The target is the inclusion body protein from Flavobacterium orientale, possibly one domain of it, and the binder is a 64-residue minibinder.

Target sequence: MLPLATIYAKYFGTKGTLKTPKNQAMSYLIKEAVLDDGTEAYWEFNKILVTRGDLLGLSTLSGVAGTNHDVDVTWQNNSGQGNALDSDLVLAVAYEKTSNLTWYAEGIATRDTEAVTLPLPAYWSGLEVHVWMAVVADDDSKYATSQYLGAITLT
Starting binder sequence: NEAADDAEFLERIREVYGGDPREVADQVDQEDLEPDYDELSPEEVDRDIALILRRARLLRRLRR

This is the structural model for those sequences.
């Protein structure tokens, strides 16, 4: 799945001192996002991160199924708090377990737009998808820890 | 294919732990088998992500 490796290379973990971003992400997934219940191993989706860092995330984040296999996402602009800026870019990742396919978009919105519609593929209509939102500075210098919206059944 | 994916993982175990995977399985931690992902293509990294669960299950079977 191309989007995860590319995203991890840019936006995962502390810059430059110990492990590379991609190795930090892989180590995180193996240690934290796999649930082994003694009989089976599966993803704990609420523990999966697509980005990780110290940029302030999105406030009051919510996502719901829209029309035409979309997801309507809203948040409150918190620029001016901490290190958050109006111009911070929003990215989104969606994953559908049955097809084992990932969709993603970088720069689909800015922090100050407070909303975005995710145009997910038509072949996911009626299916449950997992959605994460993240923000990154427009110069790639800072990135937030991603926020999981839960499983959303598309129309 | 799944058999080729399993064989590759078992070979990583042999390379890192220096022994028969079944004999060292109790010592194996999947994190310790990570290659240098900066040397791998994005496709190779994404392939390893897709194999994390399968490899966790394989380790369970080796430890029996």
């Amino acid at each position: 799945m191309l989007p995860l490796a590319t995203i991890y290379a840019k936006y995962f973990g502390t810059k430059g001192t110990l492990k590379t971003p991609k190795n930090q992400a892989m180590s995180y997934l193996i240690k934290e996002a796999v649930l082994d219940d003694g009989t089976e191993a599966y993803w704990e989706f609420n523990k999966i991160l697509v980005t990780r860092g110290d940029l302030l995330g999105l406030s009051t984040l919510s996502g719901v199924a829209g029309t035409n296999h979309d997801v309507d996402v809203t948040w409150q602009n918190n620029s001016g708090q901490g290190n958050a800026l109006d111009s911070d870019l929003v990215l989104a990742v969606a994953y559908e377990k049955t097809s084992n396919l990932t969709w993603y978009a970088e720069g689909i919105a800015t922090r100050d737009t407070e909303a975005v519609t995710l145009p997910l593929p038509a072949y996911w209509s009626g299916l449950e998808v997992h959605v994460w939102m993240a923000v990154v500075a427009d110069d790639d210098s800072k990135y937030a820890t991603s926020q999981y919206l839960g499983a959303i059944t598309l129309t | 294919n799944e058999a080729a994916d399993d064989a590759e993982f078992l070979e990583r175990i042999r390379e890192v732990y220096g022994g028969d995977p079944r004999e060292v399985a109790d010592q194996v931690d999947q994190e310790d088998l990570e290659p240098d992902y900066d040397e791998l293509s994005p496709e190779e990294v994404d392939r390893d992500i897709a194999l994390i669960l399968r490899r966790a299950r394989l380790l369970r079977r080796l430890r029996r």

Every structure and outcome here is computed, not measured: a structure prediction model judges how favorable each variant's interface looks, and whether any of these designs really binds is unknown.

Trial 1: what happens to the starting design with the replacement V45E? Val45 sits on the binder's third helix, where it packs against Ala5 and Met26 of the target.

Result: Predicted affinity is much lower, and the working design stays as it is. The model no longer settles on a dependable pose, so no contacts can be read for Glu45. A likely reason is charge: glutamate brings a negative charge to a spot where valine offers a greasy surface to Ala5 and Met26.

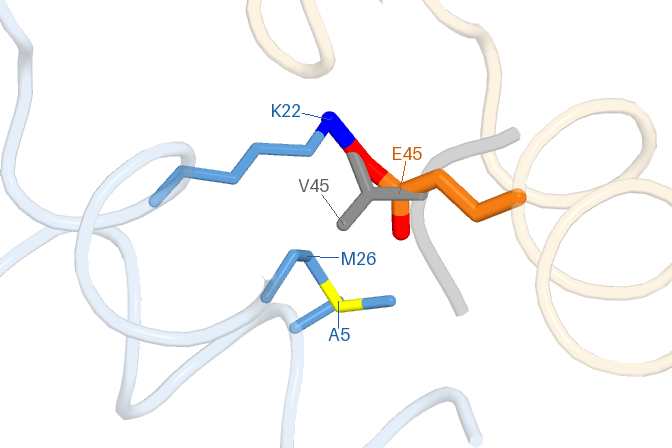
Close-up of V45E, with the old side chain in gray, the new one in orange and target residues Ala5, Lys22 and Met26 in blue. In every panel, a dashed line is a polar contact in that particular model; some don't hold up in repeat predictions, and the text doesn't count them.

Trial 2: what does D38E do, a replacement that keeps the negative charge and lengthens the side chain? Asp38 lies in the loop before the third helix and rests against the target's Thr20.

Result: The replacement is predicted to destabilize the complex strongly, so Asp38 is kept. The placement of the variant is too uncertain to give contacts for Glu38. Since the charge is the same, the extra length is the likelier problem, which suggests that this spot has little room to spare.

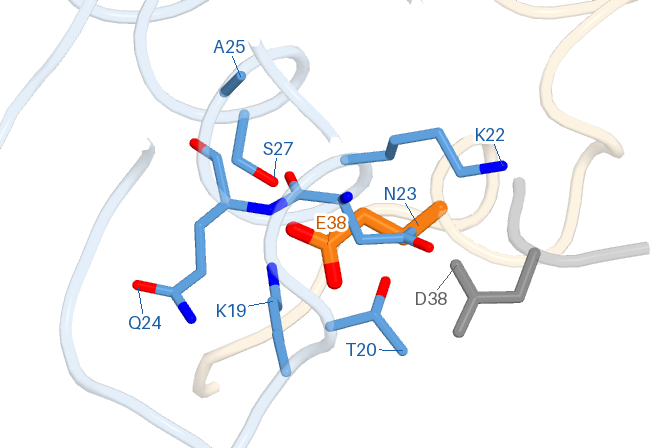
Close-up of D38E, laid onto the earlier design's pose, with target residues Lys19, Thr20, Lys22, Asn23, Gln24, Ala25 and Ser27.

Trial 3: can a large aromatic residue stand in for a small acid, as in D46Y? Asp46, on the third helix, packs on Leu2 and Ala5 of the target, and its side chain hydrogen-bonds to the backbone of Ala5.

Result: Predicted affinity decreases sharply, and the working design is unchanged. No trustworthy pose emerges for Tyr46, so the fate of the hydrogen bond is unknown. Tyrosine is much bulkier than aspartate and carries no charge, and either difference could plausibly be to blame.

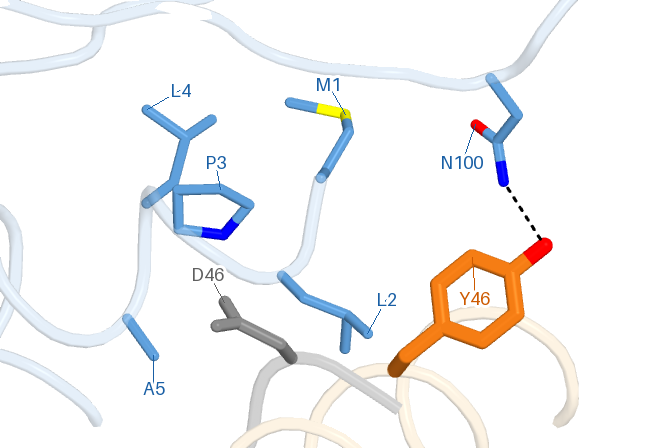
Close-up of D46Y, with target residues Met1, Leu2, Pro3, Leu4, Ala5 and Asn100.

Trial 4: how does the interface respond to L53E? Leu53 is on the third helix and packs on four target residues: Val34, Ala41, Tyr42 and Trp43.

Result: L53E is predicted to destabilize the complex by a wide margin, and Leu53 stays. The model gives no reliable arrangement for the glutamate. The probable cause is that a charged side chain replaces a greasy one among neighbors that are largely apolar or aromatic.

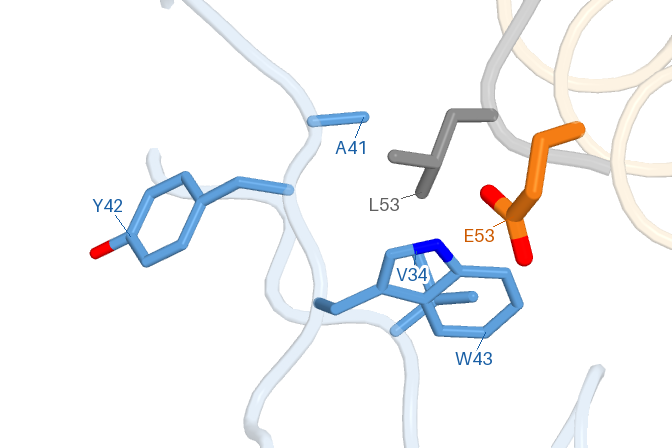
Close-up of L53E, laid onto the earlier design's pose, with target residues Val34, Ala41, Tyr42 and Trp43.

Trial 5: what if position 53 stays greasy but becomes aromatic, with L53F? The residue being replaced is the same Leu53, with the same contacts to Val34, Ala41, Tyr42 and Trp43.

Result: Predicted affinity is again far lower, and leucine remains in the working design. Once more the pose cannot be trusted, so Phe53 has no contacts to report. Phenylalanine is as apolar as leucine but larger, so size is the more likely obstacle here.

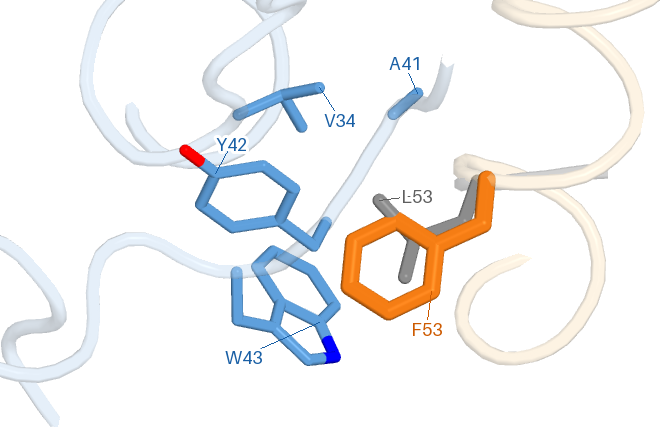
Close-up of L53F, with target residues Val34, Ala41, Tyr42 and Trp43.

Trial 6: what comes of two replacements made together, D38L/R60H? Asp38, in the loop, packs on the target's Thr20. Arg60, on the third helix, forms a salt bridge with Asp36, packs on Gly38 and hydrogen-bonds through its side chain to that glycine's backbone.

Result: The pair is predicted to destabilize the complex severely, and neither replacement is carried forward. The model is unsure where the variant sits, so no new contacts can be described. Leucine removes a charge at position 38, and histidine is shorter than arginine at position 60, but this trial cannot say which replacement does the damage.

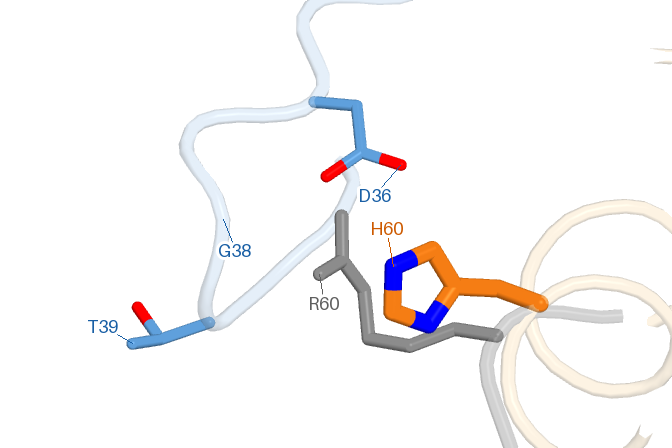
Close-up of R60H from the paired trial, laid onto the earlier design's pose, with target residues Asp36, Gly38 and Thr39.

Trial 7: what does a proline do in the third helix, as in I52P? Ile52 packs on Leu29, Ile30 and Trp43 of the target.

Result: Predicted affinity drops steeply, and Ile52 is retained. No convincing pose is found for the variant. Proline is well known for disturbing helices, so the harm may come from the helix itself as much as from the smaller side chain.

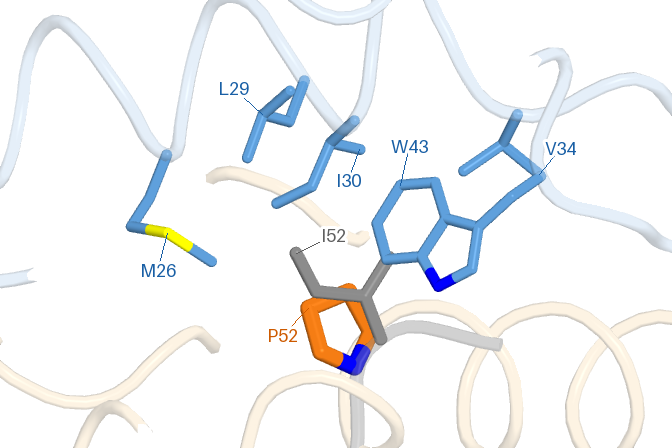
Close-up of I52P, with target residues Met26, Leu29, Ile30, Val34 and Trp43.

Trial 8: could a flexible, greasy side chain serve at position 46, with D46M? Asp46 still packs on the target's Leu2 and Ala5, and its side chain still hydrogen-bonds to the backbone of Ala5.

Result: D46M is predicted to destabilize the complex greatly, and the aspartate stays. The contacts of Met46 cannot be read, because the predicted placement is not dependable. Methionine cannot replace the hydrogen bond made by the aspartate side chain, which probably contributes to the loss.

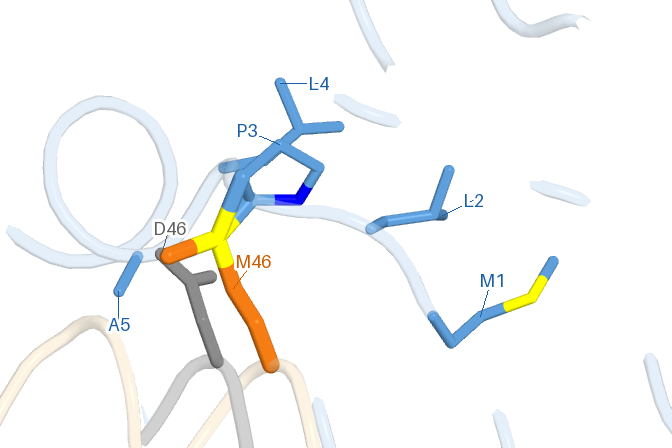
Close-up of D46M, with target residues Met1, Leu2, Pro3, Leu4 and Ala5.

Trial 9: is a polar but uncharged residue tolerated at position 53, as in L53N? Leu53 touches the target's Val34, Ala41, Tyr42 and Trp43.

Result: Predicted affinity is plainly lower, though the drop is smaller than with glutamate or phenylalanine, and the working design keeps Leu53. This time the pose holds. Asn53 still packs on Ala41, Tyr42 and Trp43 but loses Val34, while the binder's Ile49 gains contact with Trp43. Asparagine is close to leucine in size, so its polarity is the likely drawback.

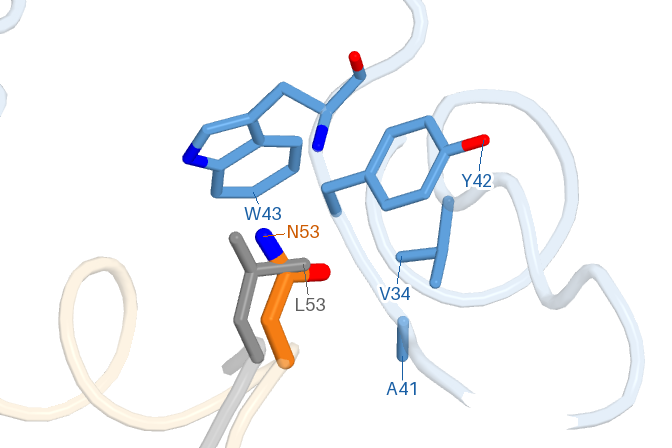
Close-up of L53N, with target residues Val34, Ala41, Tyr42 and Trp43.

Trial 10: what do E34M/P42D do together? Glu34, in the loop, packs on the target's Met26, Ser27 and Ile30, and hydrogen-bonds to both the side chain and the backbone of Ser27. Pro42, at the start of the third helix, makes only slight contact with Ala5 and Thr6.

Result: The pair is predicted to stabilize the complex greatly, and both replacements enter the working design. Met34 gives up the hydrogen bonds to Ser27 but packs on Asn23, Met26, Ser27 and Ile30. Asp42 packs on Ala5 and forms a salt bridge with Lys22. Elsewhere, the backbone of Tyr37 loses a hydrogen bond to Lys22. Greasy contact at 34 and opposite charges at 42 both look helpful, but their shares cannot be separated.

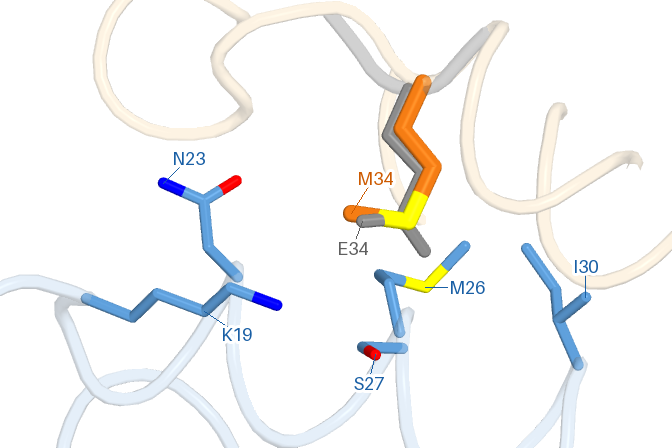
Close-up of E34M from the paired trial, with target residues Lys19, Asn23, Met26, Ser27 and Ile30.

Trial 11: what follows from putting an aromatic ring in the loop, with D38F? In the working design, Asp38 packs on the target's Thr20 and hydrogen-bonds to it.

Result: Predicted affinity falls by a large amount, and Asp38 remains. The variant has no firm pose, so the contacts of Phe38 are unknown. Phenylalanine is much larger than aspartate and cannot form the hydrogen bond to Thr20 with its side chain, which fits the loss.

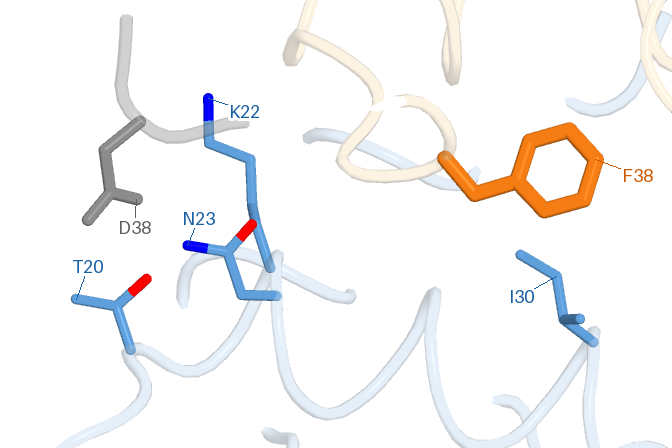
Close-up of D38F, laid onto the earlier design's pose, with target residues Thr20, Lys22, Asn23 and Ile30.

Trial 12: can a smaller ring do the work of tyrosine in Y37H? Tyr37, in the loop, packs on Asn23 and Met26 of the target, and its backbone hydrogen-bonds to Asn23.

Result: Y37H is predicted to destabilize the complex strongly, so the tyrosine stays. His37 packs on Lys22 and Met26 and hydrogen-bonds to Asn23, but no longer packs on that asparagine. Several neighbors shift too: Val45 trades Met26 for Lys22, and Met34 loses Ser27. The smaller ring may fill the site less well, though these modest changes do not fully explain so large a drop.

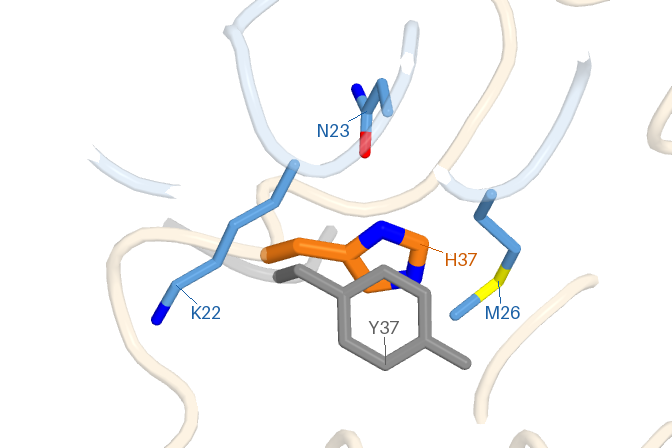
Close-up of Y37H, with target residues Lys22, Asn23 and Met26.

Trial 13: what does E31W change? Glu31, in the loop, forms a salt bridge with the target's Lys19, hydrogen-bonds to Ser27, and packs on Ser27 and Lys31.

Result: Predicted affinity is practically unchanged, and the working design keeps its glutamate. Trp31 packs on Ile30 and Lys31, and the binder's Tyr37 gains contact with Lys22. The lost salt bridge and hydrogen bond are perhaps offset by the broad aromatic surface.

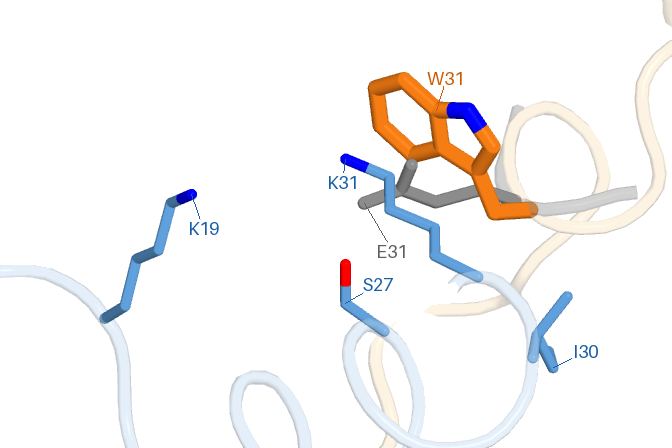
Close-up of E31W, with target residues Lys19, Ser27, Ile30 and Lys31.

Trial 14: what if the charge at position 60 is removed but polarity is kept, with R60Q? Arg60, on the third helix, forms a salt bridge with the target's Asp36, packs on Gly38 and hydrogen-bonds through its side chain to the backbone of Gly38.

Result: Predicted affinity is higher, and Gln60 joins the working design. Its side chain hydrogen-bonds to Asp36 and to the backbone of Glu40, and packs on Asp36, Gly38, Thr39 and Glu40. The backbone of Tyr37 regains its hydrogen bond to Lys22, while Gln30 loses Ile30 and Arg57 no longer packs on Glu40. The wider set of polar contacts may outweigh the lost salt bridge.

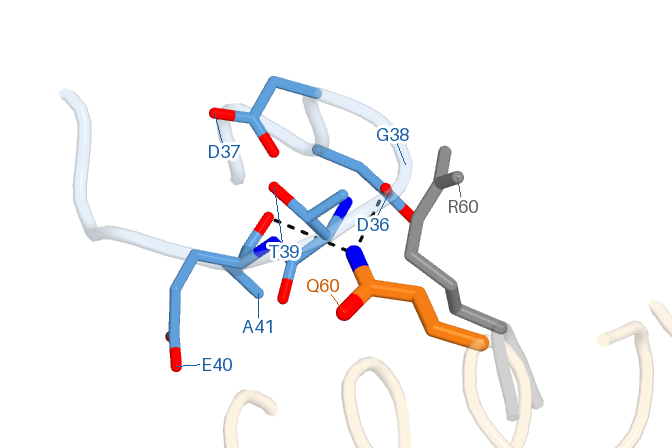
Close-up of R60Q, with target residues Asp36, Asp37, Gly38, Thr39, Glu40 and Ala41.

Trial 15: does the shape of the greasy side chain at position 34 matter, as tested by M34I? Met34 packs on the target's Met26, Ser27 and Ile30.

Result: There is essentially no change in predicted affinity, and methionine stays. Ile34 packs on the same three residues. Around it, small gains and losses occur together: Ile52 reaches Met26, for example, while the backbone of Tyr37 loses its hydrogen bond to Lys22. Both side chains are apolar and similar in size, which suits an even result.

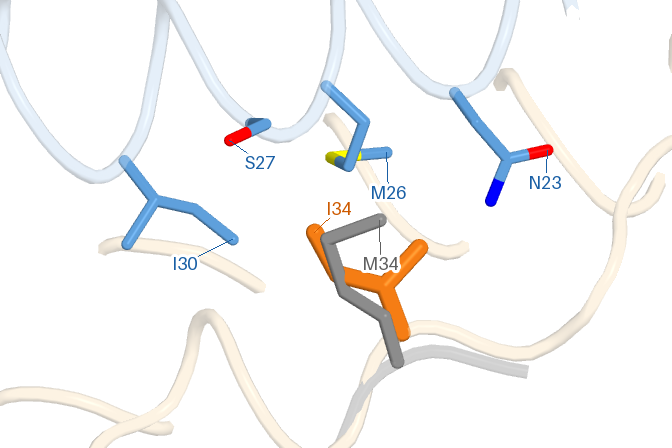
Close-up of M34I, with target residues Asn23, Met26, Ser27 and Ile30.

Trial 16: what does a small acid do in place of the loop's aromatic residue, with Y37D? Tyr37 packs on the target's Asn23 and Met26, and its backbone hydrogen-bonds to Lys22 and Asn23.

Result: The complex is predicted to be strongly destabilized, and Tyr37 is kept. The model cannot place the variant with confidence, so Asp37 shows no readable contacts. Aspartate lacks the large aromatic surface that tyrosine lays against Asn23 and Met26, which is the likeliest reason.

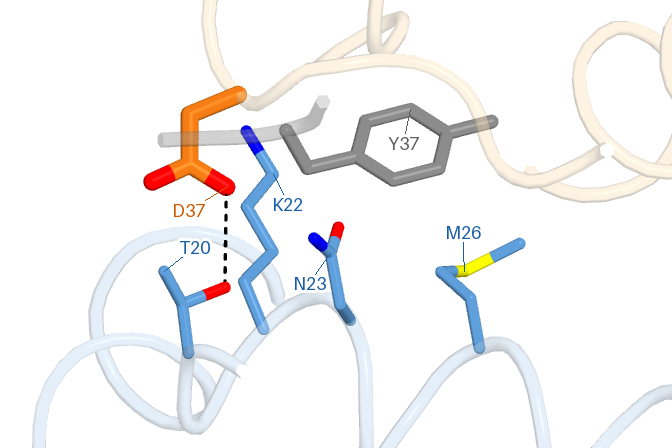
Close-up of Y37D, with target residues Thr20, Lys22, Asn23 and Met26.

Trial 17: what does a longer greasy side chain do at position 45, with V45M? Val45, on the third helix, packs on Ala5 and Met26 of the target.

Result: V45M is predicted to stabilize the complex further, a plain gain, and Met45 enters the working design. It keeps Ala5 and Met26 and adds Lys22. Nearby, Met34 gains Asn23, Ile52 gains Met26 and Gln30 gains Ile30, while the backbones of Tyr37 and Leu40 each lose a hydrogen bond to Lys22. The longer apolar chain probably helps by covering more of the target.

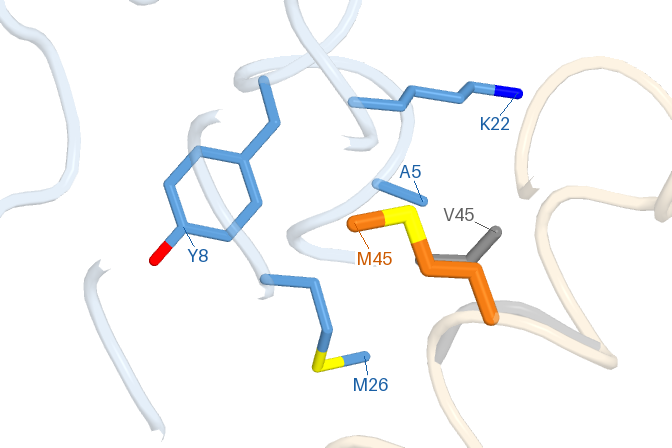
Close-up of V45M, with target residues Ala5, Tyr8, Lys22 and Met26.

Trial 18: what happens with Y37K/Q60R, which puts a lysine in the loop and returns arginine to position 60? Tyr37 packs on the target's Lys22, Asn23 and Met26, with a backbone hydrogen bond to Asn23. Gln60 hydrogen-bonds to Asp36 and to the backbone of Glu40, and packs on Asp36, Gly38, Thr39 and Glu40.

Result: Predicted affinity is far lower, and neither replacement is kept. No dependable pose is available for the pair. Lysine lacks tyrosine's ring and brings a positive charge close to the target's Lys22, so it is a plausible culprit, but the trial does not isolate it from Q60R.

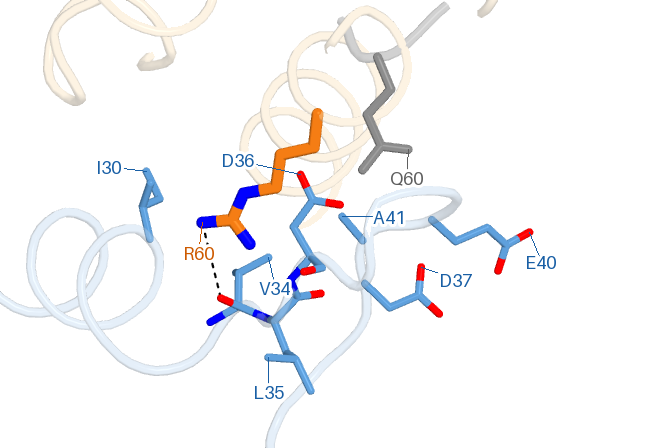
Close-up of Q60R from the paired trial, with target residues Ile30, Val34, Leu35, Asp36, Asp37, Glu40 and Ala41.

The best design overall is the one reached with V45M. It differs from the start by E34M/P42D, R60Q and V45M, and its predicted affinity is much higher than that of the starting design.

Final binder sequence: NEAADDAEFLERIREVYGGDPREVADQVDQEDLMPDYDELSDEEMDRDIALILRRARLLQRLRR

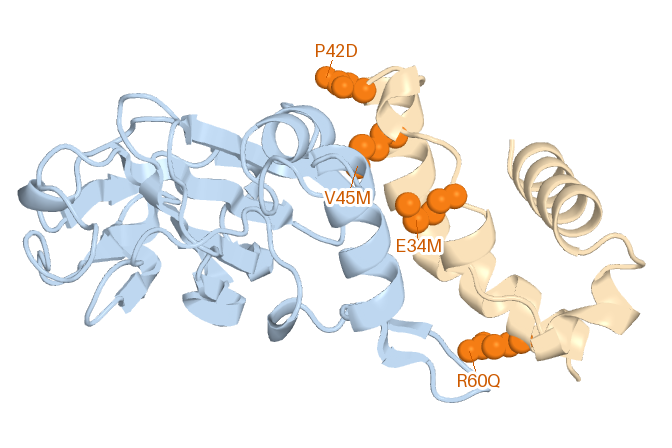
The whole final complex, with the target in pale blue, the binder in pale orange and the side chains that differ from the start shown as orange spheres.

What, then, does this target want from a binder? The predictions favor a greasy stripe along the third helix. Position 53 needs leucine against Val34, Ala41, Tyr42 and Trp43: glutamate and phenylalanine fare much worse, and asparagine fares worse. Position 45 also wants an apolar side chain, with methionine ahead of valine and glutamate strongly disfavored. Ile52 and Ile49 extend the stripe, although position 52 is tested only with proline, a warning about helix breakers more than about side chains, and position 49 is not tested.

Around that stripe, specific polar residues matter. Asp46 should stay, since both tyrosine and methionine are predicted to be very costly. Asp38 should stay as well: glutamate and phenylalanine each do great harm alone, and leucine fails in a pair. At position 60, glutamine is favored over arginine; histidine appears only in a failed pair, so its own effect is open. Arg57, untested, forms a salt bridge with the target's Glu40 in the final model.

In the loop, position 37 calls for tyrosine. Histidine and aspartate are each predicted to be far worse, and lysine does no better in a pair. Position 34 accepts methionine or isoleucine about equally, and position 31 accepts glutamate or tryptophan. Met34 and Asp42 arrive together with a large predicted gain, so how much each contributes remains unsettled.

The main things to avoid are charge within the greasy stripe, extra bulk at positions 38 and 53, and the loss of the aromatic ring at position 37.